Engineer: The target is the glucose-specific EIIA component of the PTS system from Buchnera aphidicola: MGVLSDFFNRKKSNFSKKIEIFAPVSGEIINIEDVPDIVFSKKIVGDGVAIKPSGNKIISPINGTIGKILDSKHAFSMLSEDGVELFVHFGIDTIKLKGEGFEKIAQDDQEVKIGDTIIIFDLNVLEKKARSILTPVVISNMEKFKRIEKSSGSIIAGETIIMSLYN

The starting design is an 80-residue minibinder: RDEREELLESLLFDFVDDEDEEEFESFFDTVLTFFELFSGNKRRLRQFLRRFRAAAREASGKKYNVDELLRRLLKRLYRV

Predicted structure:
Amino acid sequence: MGVLSDFFNRKKSNFSKKIEIFAPVSGEIINIEDVPDIVFSKKIVGDGVAIKPSGNKIISPINGTIGKILDSKHAFSMLSEDGVELFVHFGIDTIKLKGEGFEKIAQDDQEVKIGDTIIIFDLNVLEKKARSILTPVVISNMEKFKRIEKSSGSIIAGETIIMSLYN
Amino acid sequence: RDEREELLESLLFDFVDDEDEEEFESFFDTVLTFFELFSGNKRRLRQFLRRFRAAAREASGKKYNVDELLRRLLKRLYRV
């Protein structure tokens, strides 16, 4: 492999790349527009997908750093190594649960890799008490990227790519 | 007062109306979550307000007074 080819490969990997966001929970992808909350469905807080969860763990969808996990544990923010700002909100109207059904595993400002557990939740509690179990996963800094590609169908936590961003 | 309050105050209308309390409360909880998660991020708050105004303008014929919801949201956030 020549010196020029090595330089080209390093530049390509550093500047013009596809950024992949993995599933933070197993389930099924739902269009963000179908979430029963206008803040999400009108993309007021950004573009993304929702997930109808079938698992009970929220794992990190990226390599990066946790920003904040709310005291009520129903949402968190994070920043990927690639500069993607994520906002994950567990169910709809779940702030009213006041933390019931959620267990915080990771900490604010913690560095994480794809697959690291952030939150454990009780899906039965969400199904009984939340307005919806649909879980938005939103990119709050979409203006930084030219294009988003969204997956559909069934997803497996830590294995399925749910969104791809292009610079 | 912090940059969040200053930004929200620059967008406030002088007028107050309490008519849509139930709809406002549900909407408000989601916005509180966003503002708490991105506290101190003036750029994200400005983007939220821009997008909210755009959505409000688009939905005004279909939605309960969205400009009023924004005004009440900003007033409530200012007091928090």

Where do they meet?

Analyst: Binder helix 2 lies across target Val39, Phe40, Leu70, His74 and Phe87. Helix 3 covers target loop residues Ile44 and Val45 and reaches the acidic Glu85 and Glu143. All structures and binding outcomes here are computed predictions, not measurements.

Engineer: The first round is L37Q, in helix 2, where binder Leu37 rests against target Lys68, Leu70, Ala75, Phe76 and Phe87. Is the variant a stronger or a weaker candidate?

Analyst: Far weaker, by prediction, and no reliable bound arrangement emerges. A polar amide probably cannot pay for shedding its water on this largely nonpolar patch. Leucine stays.

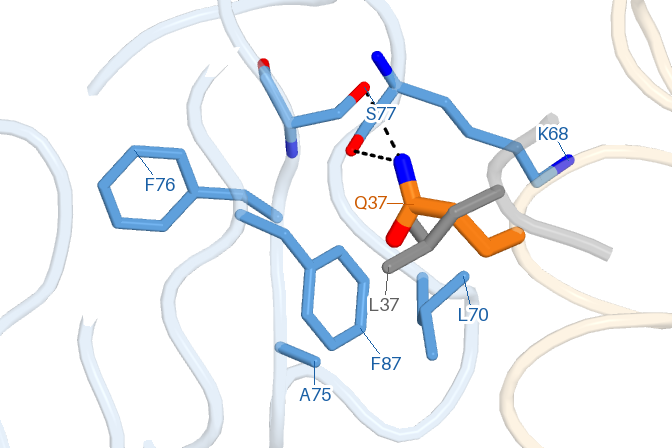
L37Q is shown with the old side chain gray, the new one orange, and target residues, including Leu70, Phe76 and Phe87, blue. Dashes in these pictures mark polar contacts in a single prediction; some don't hold up in repeat predictions, and the text doesn't count them.

Engineer: In helix 3, binder Ala55 touches target Ile44. Is A55V predicted to bind more strongly?

Analyst: Yes, and it becomes the running best. Valine keeps target Ile44 and also reaches target Lys42, so its extra methyl groups plausibly fill space that alanine leaves open.

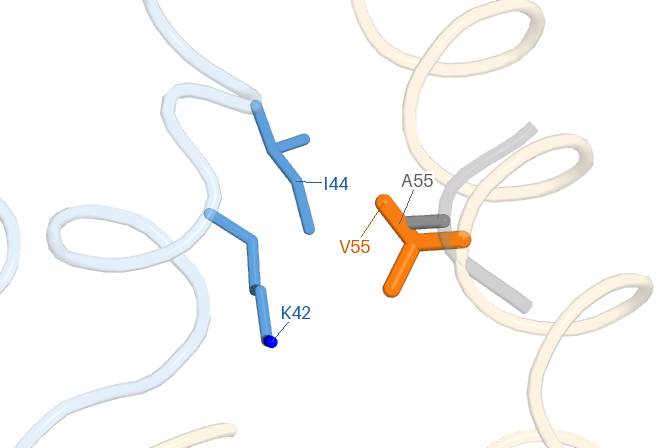
A55V is shown with target Lys42 and Ile44.

Engineer: Binder Asp29, in helix 2, touches target Ile95 and lies near the like-charged target Asp93. Does swapping in D29L change the hold?

Analyst: Not really; the prediction is about the same, so aspartate stays. Leucine removes the charge and contacts target Asp93, Ile95 and Lys96, but a greasy group among charged neighbours may offer little in return.

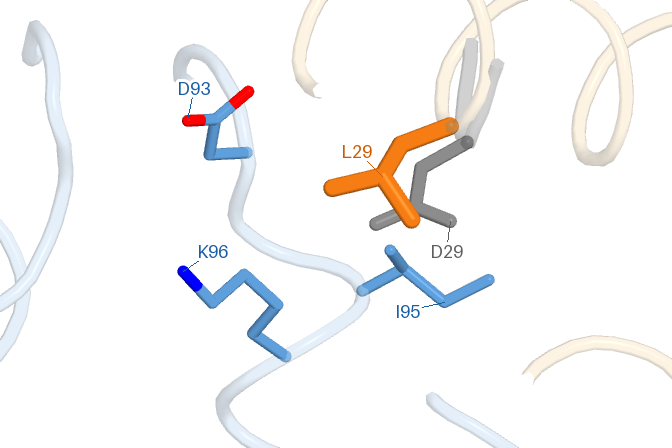
D29L is shown with target Asp93, Ile95 and Lys96.

Engineer: Binder Arg51, in helix 3, leans on target Ile44. Claim: R51H and the running best bind about equally. True or false?

Analyst: True, as modelled. Histidine still touches target Ile44 and hydrogen-bonds to its backbone, which may make it an adequate stand-in. Arginine is retained.

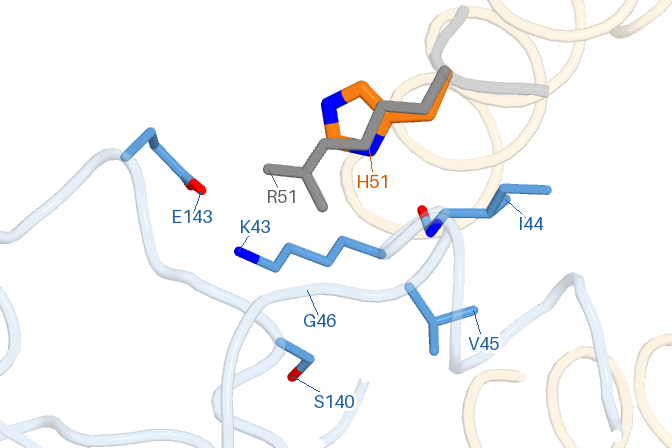
R51H is shown with target residues including Ile44, Val45 and Gly46.

Engineer: Next come T33I and R51V together. Binder Thr33, in helix 2, hydrogen-bonds to target His74 and touches target Phe87 and His89, while binder Arg51 meets target Ile44. Stronger or weaker?

Analyst: Far weaker in the prediction, with no dependable placement on the target, so both are dropped. Neither new side chain can hydrogen-bond, which may matter, but their effects cannot be separated.

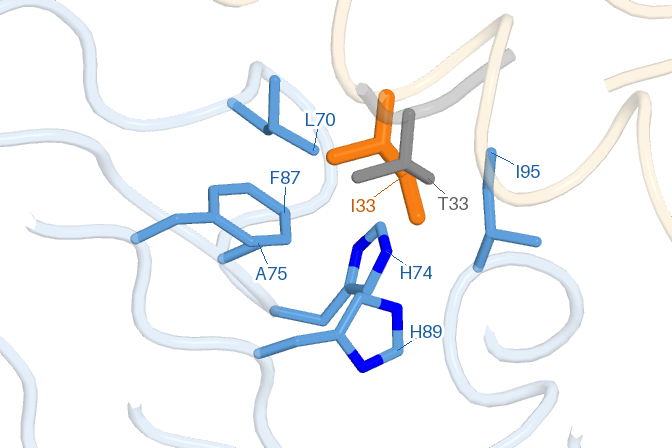
T33I is shown with target residues including His74, Phe87 and His89.

Engineer: In helix 3, binder Gln47 hydrogen-bonds to target Glu143, a turn from binder Arg51 on target Ile44. Is Q47K with R51F predicted to bind more strongly?

Analyst: No, far more weakly, and neither is kept. The lysine pairs with target Glu85 and bonds to the target Ser140 backbone, while the phenylalanine covers target Val39, Ile44 and Val45. However, binder Arg44 loses its salt bridge to target Glu85, and binder Leu37 leaves target Phe87. The new contacts may displace better ones.

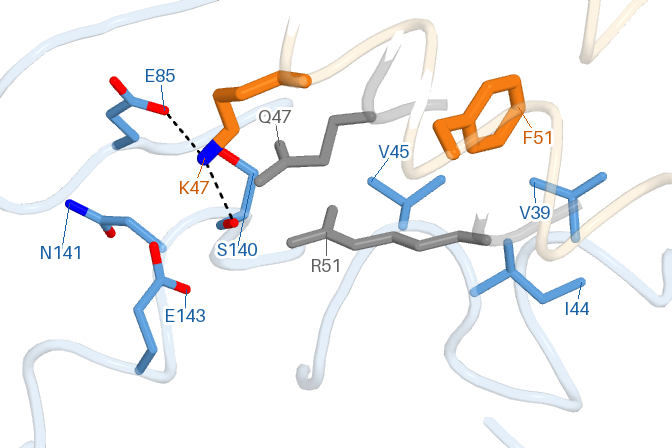
R51F and Q47K are shown near target Ile44, Glu85 and Glu143, with the old binder overlaid on the new pose.

Engineer: Binder Arg44, in helix 3, forms salt bridges with target Glu85 and Glu143, bonds to the target Ser140 backbone and touches target Asn141. Does R44K hold on any differently?

Analyst: Not appreciably, by prediction, so arginine stays. Lysine gives up target Glu143 and Asn141 but keeps Glu85 and adds hydrogen bonding to Ser140, which perhaps compensates.

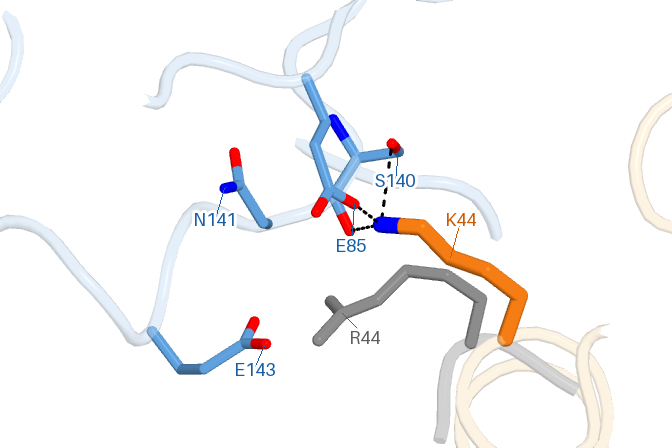
R44K is shown with target Glu85, Ser140, Asn141 and Glu143.

Engineer: Binder Thr30, in helix 2, hydrogen-bonds to target Asp37 and touches target Val39 and Phe40. Binder Phe52, in helix 3, contacts target Ile44. Claim: T30Y with F52L matches the running best. True or false?

Analyst: False; predicted binding is worse, and the pair is dropped. Both new residues keep those partners, but binder Phe27 slips off target Val39 and binder Thr33 loses packing against target His74. The altered sizes may disturb the fit, though neither substitution is isolated.

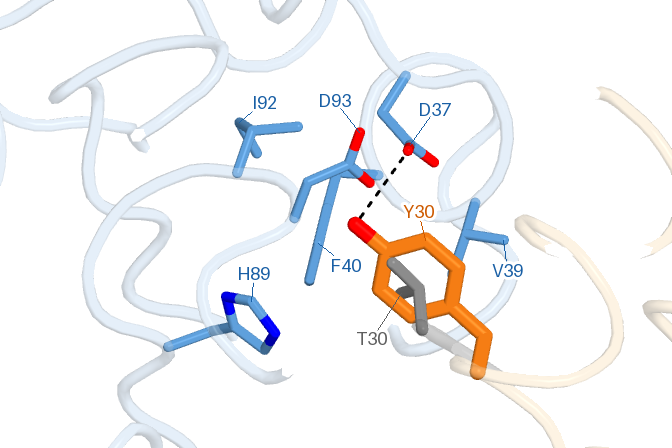
T30Y is shown with target residues including Asp37, Val39 and Phe40.

Engineer: Binder Arg53, in helix 3, makes no lasting contact with the target. Would R53L be a stronger or a weaker candidate?

Analyst: Far stronger, the prediction says, making it the running best. Leucine does not engage the target either, and binder Gln47 loses its bond to target Glu143, so contacts do not explain the gain. Leucine might steady the binder's own fold.

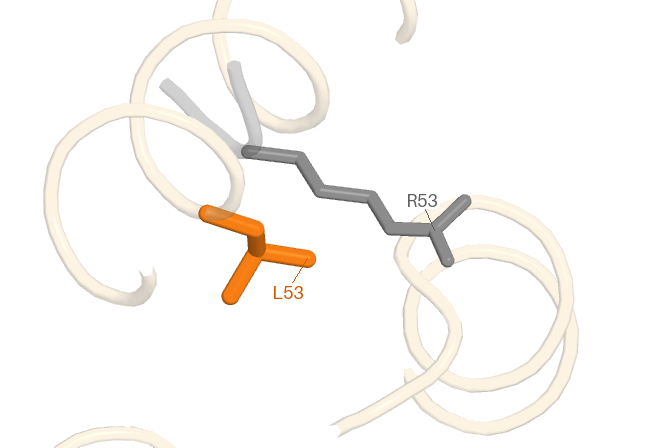
R53L is shown with no target residue near enough to draw.

Engineer: Binder Arg51 now hydrogen-bonds to the backbone of target Ile44 and Val45, besides resting on that isoleucine. Is R51Y predicted to bind more strongly?

Analyst: No, far more weakly, so arginine remains. Tyrosine touches target Ile44 but makes neither backbone bond. Its rigid ring probably cannot place a donor where arginine or the smaller histidine can.

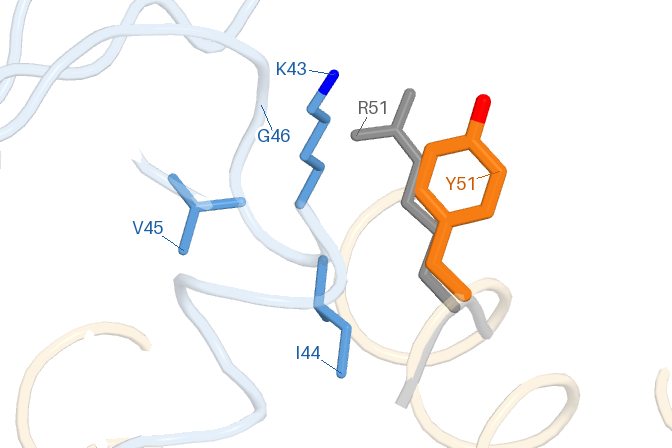
R51Y is shown with target Lys43, Ile44, Val45 and Gly46.

Engineer: Binder Glu36, in helix 2, lies against target Lys68 and Leu70, forming a salt bridge with the lysine. Does E36T alter the hold?

Analyst: Not really, as computed, and glutamate stays. Threonine touches both residues without the salt bridge, suggesting that this charge pair adds little.

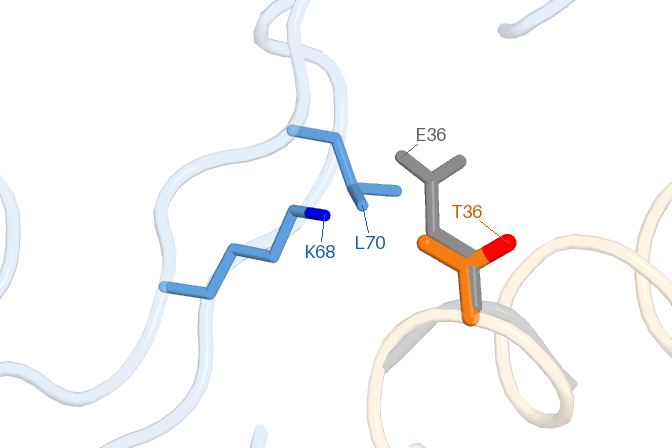
E36T is shown with target Lys68 and Leu70.

Engineer: Back to binder Arg44, which pairs with target Glu85 and Glu143 and contacts target Ser140 and Asn141. Claim: R44N binds about as well as the running best. True or false?

Analyst: True, by prediction, though it is not adopted. Asparagine hydrogen-bonds to target Glu85 and Ser140. Arginine and lysine reach those too, so polar contact there may matter more than charge.

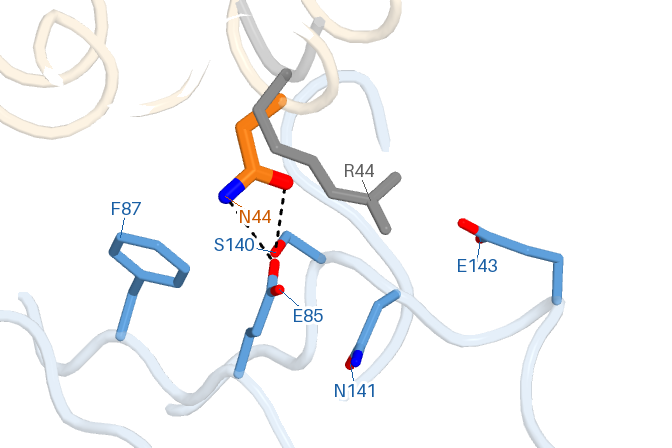
R44N is shown with target residues including Glu85, Ser140 and Glu143.

Engineer: This round combines F27V and L37Y in helix 2. Binder Phe27 touches target Asp37 and Ile38, and binder Leu37 sits on target Leu70, Phe76 and Phe87. Stronger or weaker?

Analyst: Neither; predicted binding is equivalent, and the running best stands. Valine keeps target Ile38. Tyrosine contacts target Leu70, Ser77 and Phe87 and bonds to the target Lys68 backbone. Its ring plausibly supplies the nonpolar surface that glutamine lacks.

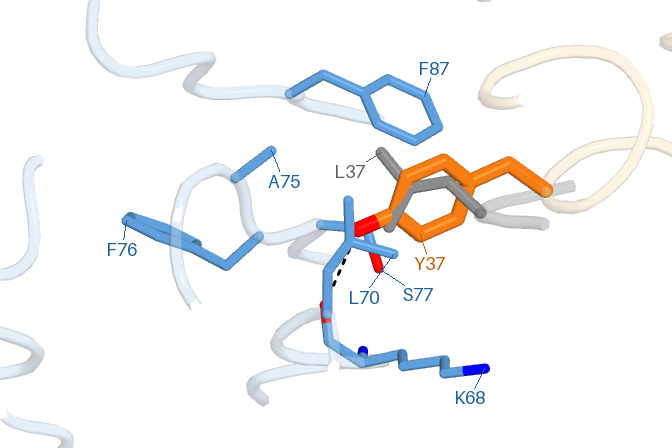
L37Y is shown with target residues including Lys68, Leu70, Ser77 and Phe87.

Engineer: Now F27M with K42P. Binder Phe27 touches target Asp37 and Ile38, while binder Lys42, in helix 3, has no consistent target partner. Is the pair predicted to bind more strongly?

Analyst: Yes, and both enter the running best. Methionine touches only target Ile38 and proline gains no partner, so contacts leave the gain unexplained. Methionine might fit more flexibly, or proline might brace the start of its helix, but neither can be credited alone.

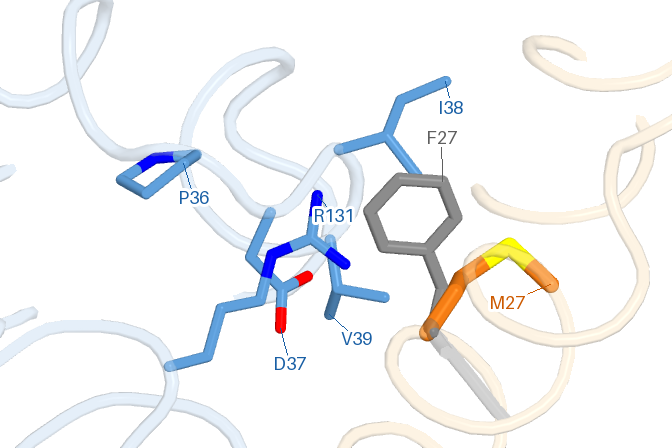
F27M is shown with target residues including Asp37, Ile38 and Val39.

Engineer: Binder Phe52 still rests on target Ile44. With F52E swapped in, does the binder hold on differently?

Analyst: Yes, its predicted hold is far weaker, and no trustworthy complex emerges. A carboxylate is probably costly beside this nonpolar side chain. Phenylalanine stays.

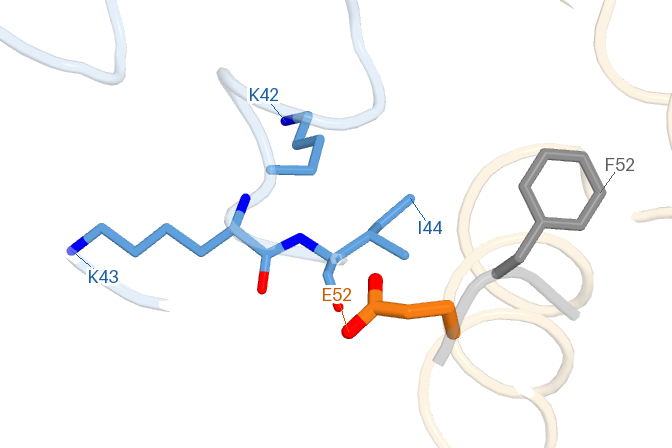
F52E is shown with target Lys42, Lys43 and Ile44, with the variant overlaid on the earlier design's pose.

Engineer: Binder Asp2, in a loop, has no stable target contact, and binder Asp29 touches target Ile95 near target Asp93. Claim: D2T with D29L equals the running best. True or false?

Analyst: False; it is predicted to bind worse and is dropped. Leucine again meets target Asp93, Ile95 and Lys96, while binder Thr33 and Glu36 lose packing against target Leu70 and Lys68, respectively. D29L alone is neutral in an earlier design, so the cost could lie in D2T, the combination or the changed background.

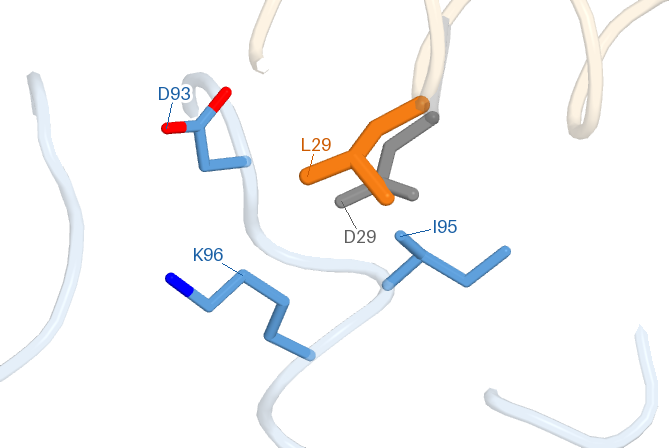
D29L is shown beside target Asp93, Ile95 and Lys96.

Engineer: Which design comes out best overall?

Analyst: The one carrying F27M, K42P, R53L and A55V, predicted to bind far better than the start, with a confidently modelled interface: RDEREELLESLLFDFVDDEDEEEFESMFDTVLTFFELFSGNPRRLRQFLRRFLAVAREASGKKYNVDELLRRLLKRLYRV

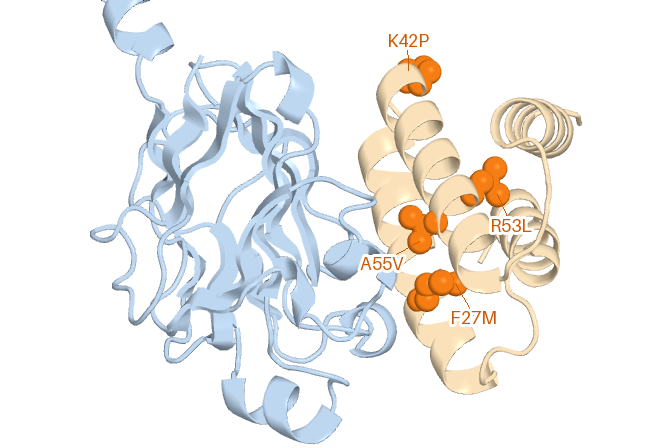
The final complex shows the target pale blue, the binder pale orange, and side chains that differ from the start as orange spheres.

Engineer: What does this target want from a binder?

Analyst: The predictions favor nonpolar cover on two patches: binder Phe34, Leu37 and Phe38 around target Phe87, and binder Phe48, Phe52 and Val55 around target Ile44. They also favor a donor at binder position 51, arginine or histidine, that reaches the target loop's backbone. The best design keeps binder Thr30 and Thr33 bonded to target Asp37 and His74, though neither is varied alone.

Salt bridges at binder positions 36 and 44 look individually replaceable by neutral polar contacts. Positions off the interface deserve attention too, as binder Leu53 shows. The predictions disfavor glutamine at binder position 37, negative charge at 52 and tyrosine at 51, and pairs that put a nonpolar residue at 51 also fare poorly.